# Designing a minibinder against an Hpt domain-containing protein

The target is an Hpt domain-containing protein from an unclassified Thiomicrorhabdus.

Target sequence: MQASQSSSHDVVSQERLDELNTLIGEQLPLVLNTYIDTSSINVDELLNAQERRDYIHMASVCHKLKGSASSIGATNLPQLCVQLEELLNQTKDINEIPKVLSMIQTENSAIIHTLKNYLNSLNT

Starting binder, the first template: MSEEEKIEKFKKLFSKFLKKLEKYKGEDDRKEIIEEFLKELKEIDSNGDLYEIIKEVVYFIFINQ

Computed backbone of the complex, before any changes:
Amino acid sequence: MQASQSSSHDVVSQERLDELNTLIGEQLPLVLNTYIDTSSINVDELLNAQERRDYIHMASVCHKLKGSASSIGATNLPQLCVQLEELLNQTKDINEIPKVLSMIQTENSAIIHTLKNYLNSLNT
Amino acid sequence: MSEEEKIEKFKKLFSKFLKKLEKYKGEDDRKEIIEEFLKELKEIDSNGDLYEIIKEVVYFIFINQ
């Protein structure tokens, strides 16, 4: 049975994107494309740091991703980043870290898809 | 000042800020440019709603390029 929060959920707040569009206007594609590029690098860095068990670096990258995702209106990714931060702080269940990283990777891919669609709709 | 005038002033300020960032690659110079921009933004946005949104965008999106 799926969790109840899956019933009408967007990965990025439309209200926040519309707000940014009003404020920034023609510069919004720069902001959103910068998120797309840097968030992809951040996810790759998380995976690399996990391979090395560099938990300090993982926490640093996770903080950046959490902040940038929140700034563009991501609705779930910041909470996934919080979950990863909690696992890194406790360090008692290494097996859970890959599961949360996979969820972060999947969620950010969906965010990127949504952002590209949003940008495309502004141009039409 | 109307809300429309405030947004137009912000858009000009943001464009100027982005041009400055493009010219300066050093971390200390970019931090100084960001701080100047945020000070100017606070002057046009007295109740702070625009400031809080843009501060997070600027800090997290542009500092680590």

Every complex described here is modeled, and every binding outcome is a prediction rather than a measurement.

## Trial 1: Lys11Arg

Lys11, on the binder's first helix, only grazes target Thr22 and Leu23. Does Lys11Arg raise binding?

Prediction: It does, by a large margin, and the variant becomes the template. Arg11 hydrogen-bonds to the backbone of target Thr22 and Leu23 and rests against Ile24. Its broad guanidinium group probably reaches backbone oxygens more effectively than lysine's single amine, outweighing some packing lost by binder Val57 and Ile61.

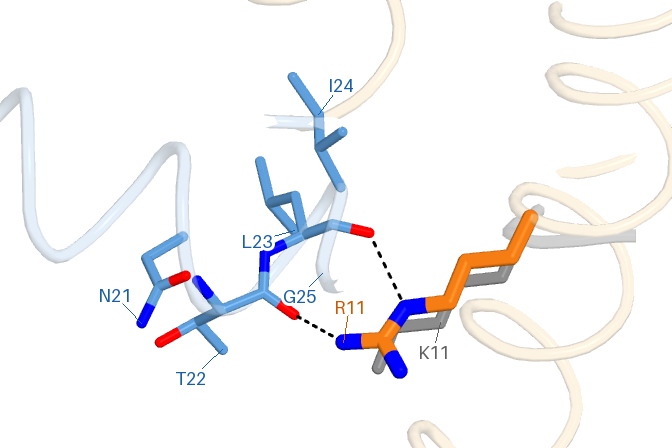
Lys11Arg, with the old side chain in gray, the new one in orange and target residues Asn21 to Gly25 in blue. Only one of the repeated predictions is pictured each time, with dashes for its possible hydrogen bonds; the text goes by what most predictions agree on, which may be fewer bonds.

## Trial 2: Glu22Ala/Asp49Arg/Ile54Val

Binder Glu22 and Asp49 have no lasting target contact, while Ile54, on the third helix, packs against target Ile24. Does the Glu22Ala/Asp49Arg/Ile54Val variant hold the target more tightly?

Prediction: Seemingly not; its grip loosens greatly, and the template stays. Arg49 forms a salt bridge with target Glu19, but Val54 no longer reaches target Ile24. Lost hydrophobic packing may outweigh the new charge pair, although the swaps cannot be separated here.

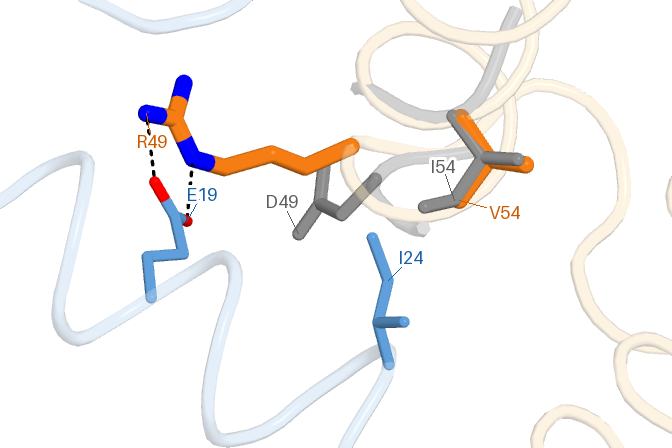
Asp49Arg and Ile54Val with target Glu19 and Ile24.

## Trial 3: Leu50Met

Leu50, on the binder's third helix, rests against target Leu23. Does Leu50Met leave binding unchanged?

Prediction: Yes, essentially unchanged, so the swap is not kept. Met50 meets the same leucine, and some added packing elsewhere brings no clear gain. Either hydrophobic side chain seems to serve.

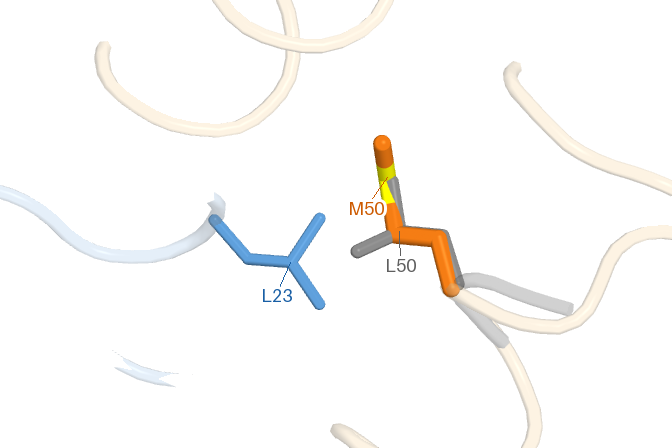
Leu50Met beside target Leu23.

## Trial 4: Asp49Arg/Leu50Met/Ile61Met

Along the binder's third helix, Asp49 has no regular target partner, Leu50 touches target Leu23, and Ile61 touches target Thr34. Is the binder improved by Asp49Arg/Leu50Met/Ile61Met?

Prediction: It appears so, and all three swaps enter the template. Met61 spreads across target Leu30, Val31 and Thr34, Met50 stays on target Leu23, and Arg49 brushes target Glu19. Since Leu50Met alone is neutral, the longer, more flexible Met61 is a plausible contributor, but its effect is not isolated.

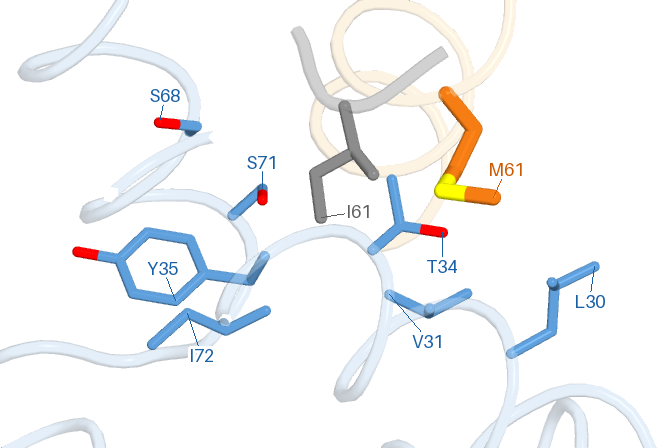
Ile61Met among target residues including Leu30, Val31 and Thr34.

## Trial 5: Arg11Lys/Met50Glu/Met61Leu

Binder Arg11 hydrogen-bonds to the backbone of target Thr22, Met50 touches target Leu23, and Met61 covers target Leu30, Val31 and Thr34. Does Arg11Lys/Met50Glu/Met61Leu raise binding?

Prediction: It doesn't; it lowers it sharply, and the template stands. Lys11 loses the hydrogen bond, Glu50 places a charge against hydrophobic target Leu23, and Leu61 gives up target Leu30. Each could hurt, and the first trial independently suggests that returning to lysine is costly.

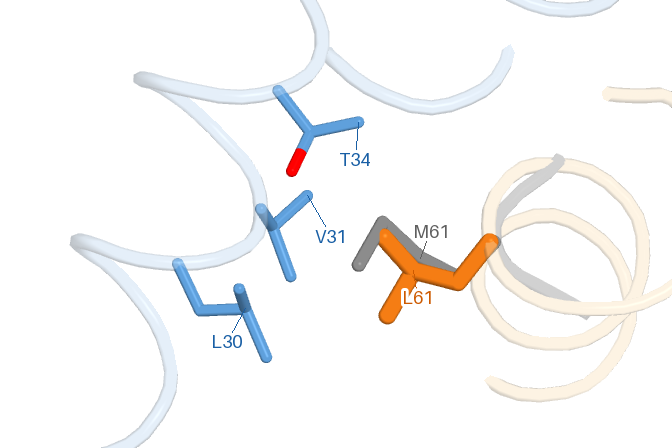
Met61Leu with target Leu30, Val31 and Thr34.

## Trial 6: Arg11Pro/Arg49Glu/Ile53Leu

Binder Arg11 bonds to the target backbone at Thr22, Arg49 skims target Glu19, and Ile53 lies against target Arg16 and Leu20. Does the Arg11Pro/Arg49Glu/Ile53Leu variant hold on more tightly?

Prediction: Seemingly not; its grip loosens, and the swaps are dropped. Leu53 keeps isoleucine's partners, while Pro11 touches target Leu23 but cannot donate a hydrogen bond. Proline may also strain the first helix, and Glu49, now out of contact, may be repelled by target Glu19.

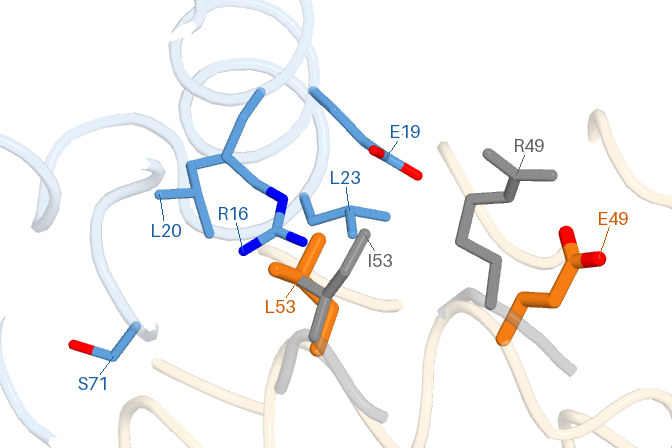
Ile53Leu and Arg49Glu with target residues including Arg16, Glu19 and Leu20.

## Trial 7: Phe10Ile

Phe10, on the binder's first helix, sits against target Leu23 and Ile24. Does Phe10Ile leave binding unchanged?

Prediction: Yes, about unchanged, and the template keeps Phe10. Ile10 only grazes target Leu23, but binder Ile53 now meets that residue, and Arg11 gains a hydrogen bond to the backbone of target Asn21. These gains may offset the missing ring.

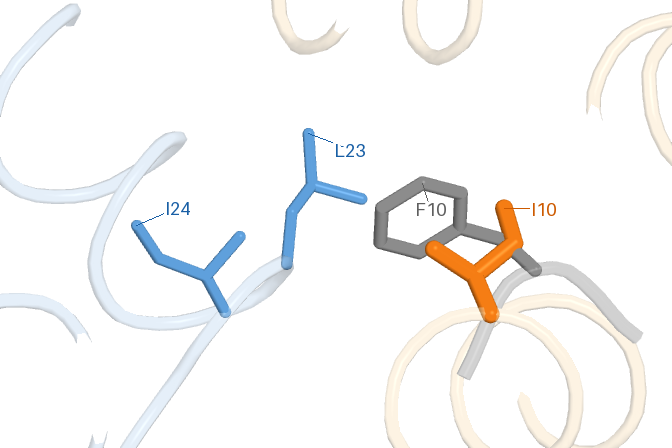
Phe10Ile beside target Leu23 and Ile24.

## Trial 8: Phe60Tyr

Phe60, on the binder's third helix, nestles among target Val31, Thr34, Tyr35 and Ser68. Is the binder improved by Phe60Tyr?

Prediction: It appears not; binding worsens, so Phe60 stays. Tyr60 lies against target Gly67 and Ser68, leaving the other partners behind, and binder Ile53 and Glu56 also lose contacts. The added hydroxyl probably fits poorly in the original site and displaces the ring.

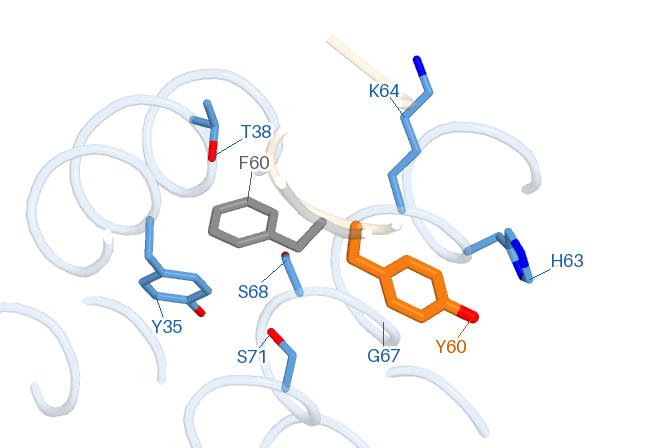
Phe60Tyr with target residues including Tyr35, Gly67 and Ser68.

## Trial 9: Leu18Val

Leu18, on the binder's first helix, leans on target Gln27. Does Leu18Val raise binding?

Prediction: It doesn't; it lowers it, and Leu18 is retained. Val18 makes no lasting contact with the target. It is probably too short to reach the glutamine, and its branching next to the backbone is also less suited to a helix.

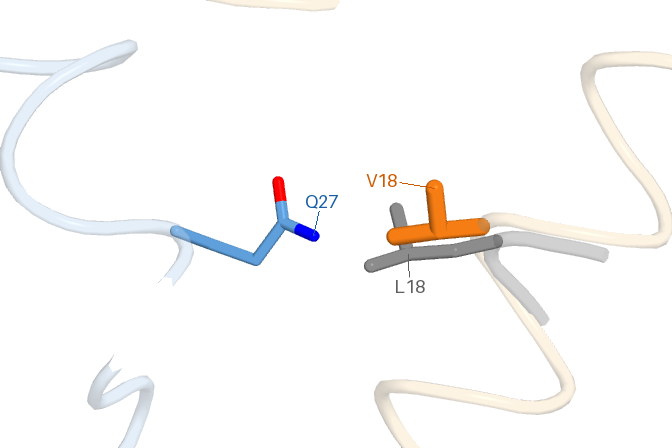
Leu18Val with target Gln27.

## Trial 10: Asn64Met

Asn64, near the binder's C-terminus, lightly touches target Lys64. Does the Asn64Met variant hold the target more tightly?

Prediction: Seemingly not; its grip stays similar, and the template is unchanged. Binder Met64 packs more fully against that lysine, but a contact between flexible side chains near a chain end may be worth little.

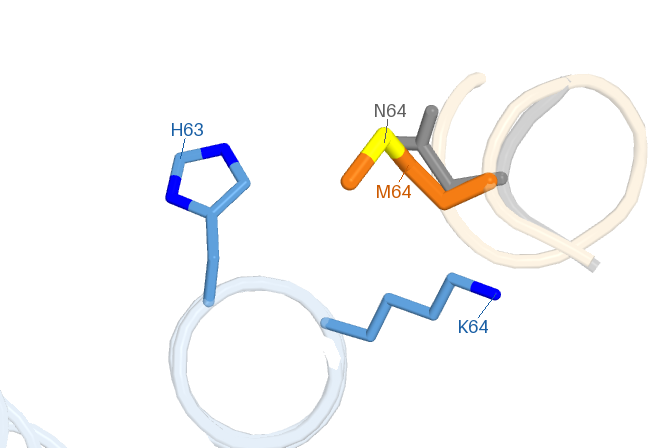
Asn64Met beside target His63 and Lys64.

## Trial 11: Val57Ala

Val57, on the binder's third helix, fits against target Val31 and Ser71. Does Val57Ala leave binding unchanged?

Prediction: No, binding goes down steeply, so Val57 stays. Ala57 loses target Val31 and scarcely reaches Ser71, while binder Glu56 loses its hydrogen bond to target Ser70. Removing two methyl groups likely leaves a gap in the hydrophobic middle of the interface.

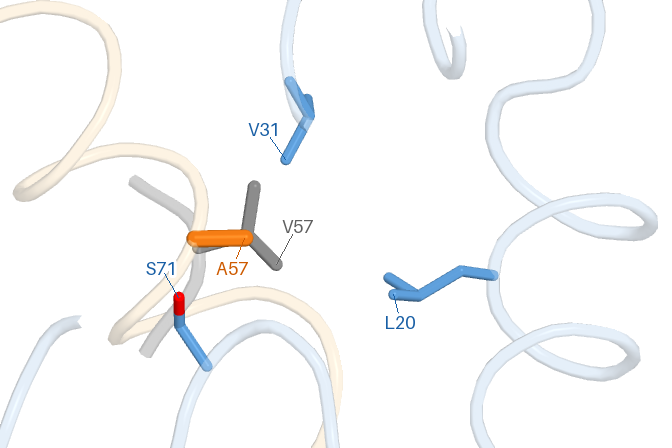
Val57Ala with target Leu20, Val31 and Ser71.

## Trial 12: Phe60Gln

The ring of binder Phe60 contacts target Val31, Thr34, Tyr35 and Ser68. Is the binder improved by Phe60Gln?

Prediction: It appears not; binding worsens, and the swap is discarded. Gln60 settles against target Gly67, Ser68 and Ser71. Like tyrosine, it abandons target Val31, Thr34 and Tyr35, suggesting that this site prefers a side chain without a polar tip.

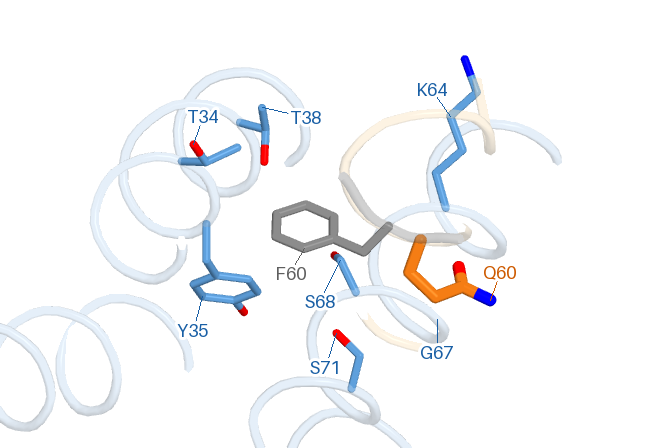
Phe60Gln with target residues including Thr34, Tyr35, Gly67 and Ser68.

## Trial 13: Phe10Tyr/Ile53Ala/Val57Ala

Binder Phe10 touches target Leu23 and Ile24, Ile53 meets target Arg16 and Leu20, and Val57 meets target Val31 and Ser71. Does Phe10Tyr/Ile53Ala/Val57Ala raise binding?

Prediction: It doesn't; it lowers it greatly, and the template stands. Tyr10 hydrogen-bonds to the backbone of target Leu23, but both alanines make only glancing contacts, and binder Met61 loses target Leu30 and Thr34. Val57Ala alone causes a large predicted loss and could explain this one, leaving the other swaps' effects uncertain.

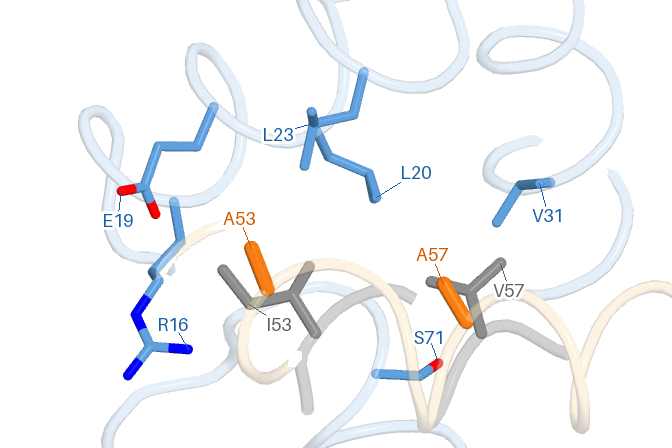
Ile53Ala and Val57Ala with target residues including Arg16, Leu20, Val31 and Ser71.

## Trial 14: Ile7Met

Ile7, early in the binder's first helix, brushes target Thr22 and Leu23. Does the Ile7Met variant hold on more tightly?

Prediction: Seemingly not; its grip stays similar, and Ile7 remains. Met7 packs against target Leu23, perhaps adding little because binder Phe10, Met50 and Ile54 already cover that leucine.

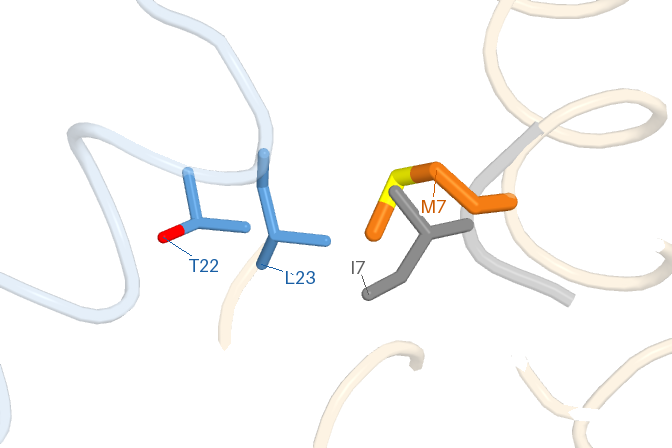
Ile7Met beside target Thr22 and Leu23.

## Trial 15: Val58Ala

Val58, on the binder's third helix, has no consistent contact with the target. Does Val58Ala leave binding unchanged?

Prediction: No, binding goes up, and the swap joins the template. Ala58 has no target partner either, so direct contacts do not explain the gain. Elsewhere, binder Arg11 gains a hydrogen bond to the backbone of target Asn21 and packing with Ile24 and Gly25, while binder Phe10 and Glu56 give up some contact. The small, helix-friendly alanine may let the binder's helices settle differently.

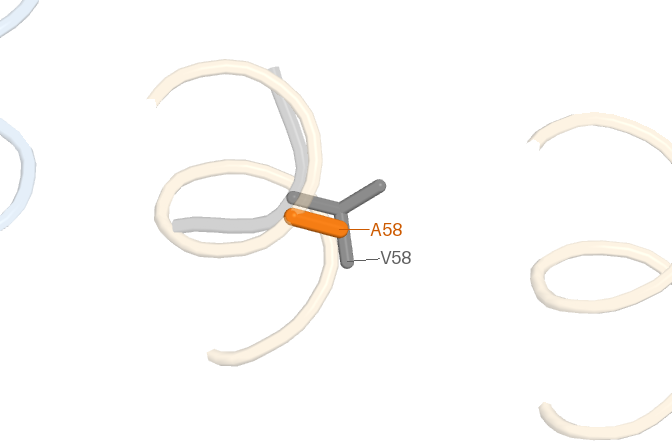
Val58Ala, with no target residue near enough to be drawn.

## Trial 16: Ser15Leu/Glu56Leu/Ile63Val

Binder Ser15 hydrogen-bonds to target Gln27, Glu56 forms a salt bridge with target Arg16 and touches Ser71, and binder Ile63 skims target Lys64. Is the binder improved by Ser15Leu/Glu56Leu/Ile63Val?

Prediction: It appears not; binding worsens, and the template is kept. Leu15 merely grazes target Gln27, Leu56 retains only target Ser71, and Val63 falls out of contact. Leucine can make neither the hydrogen bond nor the salt bridge, a likely cause, though no single swap can be blamed.

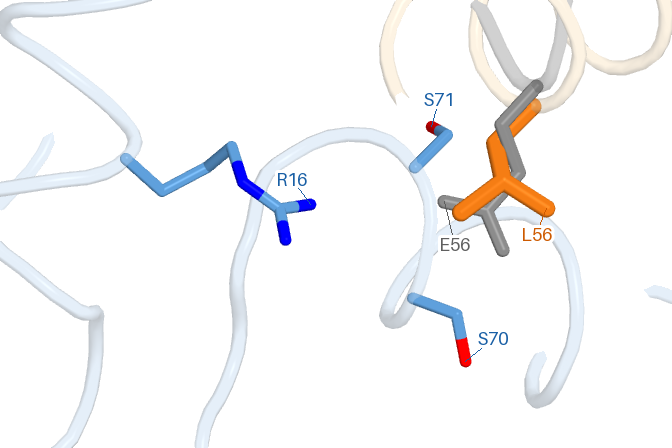
Glu56Leu with target Arg16, Ser70 and Ser71.

## The resulting design: Lys11Arg/Asp49Arg/Leu50Met/Val58Ala/Ile61Met

The best design carries the swaps from trials 1, 4 and 15. It is predicted to bind far better than the starting binder, and its interface is modeled with confidence.

Final sequence: MSEEEKIEKFRKLFSKFLKKLEKYKGEDDRKEIIEEFLKELKEIDSNGRMYEIIKEVAYFMFINQ

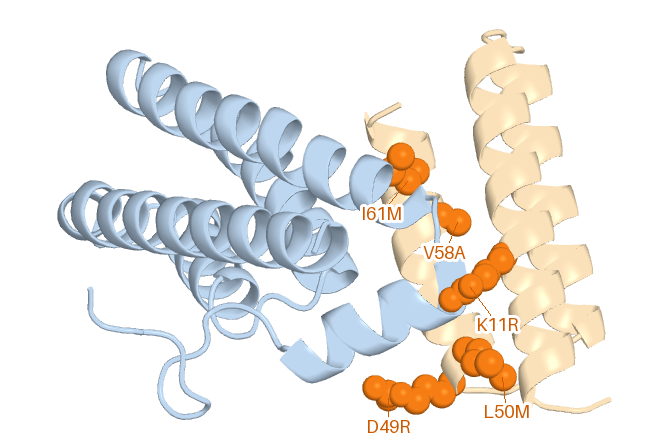
The whole final complex, with the target in pale blue, the binder in pale orange and the side chains that differ from the start as orange spheres.

## What does this target want from a binder?

The predictions favor a well-filled hydrophobic face on the binder's third helix. Val57 covers target Leu20, Val31 and Ser71, and the plain aromatic ring of Phe60 sits among target Val31, Thr34 and Tyr35. Binder Met61 extends this face to target Leu30, while binder Met50, Ile53 and Ile54 gather around target Leu23. Leucine serves equally at position 50, and the evidence for positions 53, 54 and 61 comes only from combined swaps.

On the first helix, they favor arginine at position 11, bonding to the target backbone at Asn21 and Thr22, and leucine's reach at position 18. More tentatively, they favor polar pairings: binder Ser15 with target Gln27, binder Glu56 with target Arg16, and binder Arg49 with target Glu19. Away from the contact surface, alanine is preferred to valine at position 58.

The changes to avoid, by these predictions, are shrinking binder Val57 or Leu18, giving position 60 a polar tip, and replacing Arg11. Extra packing from methionine at positions 7 and 64 brings no clear predicted benefit.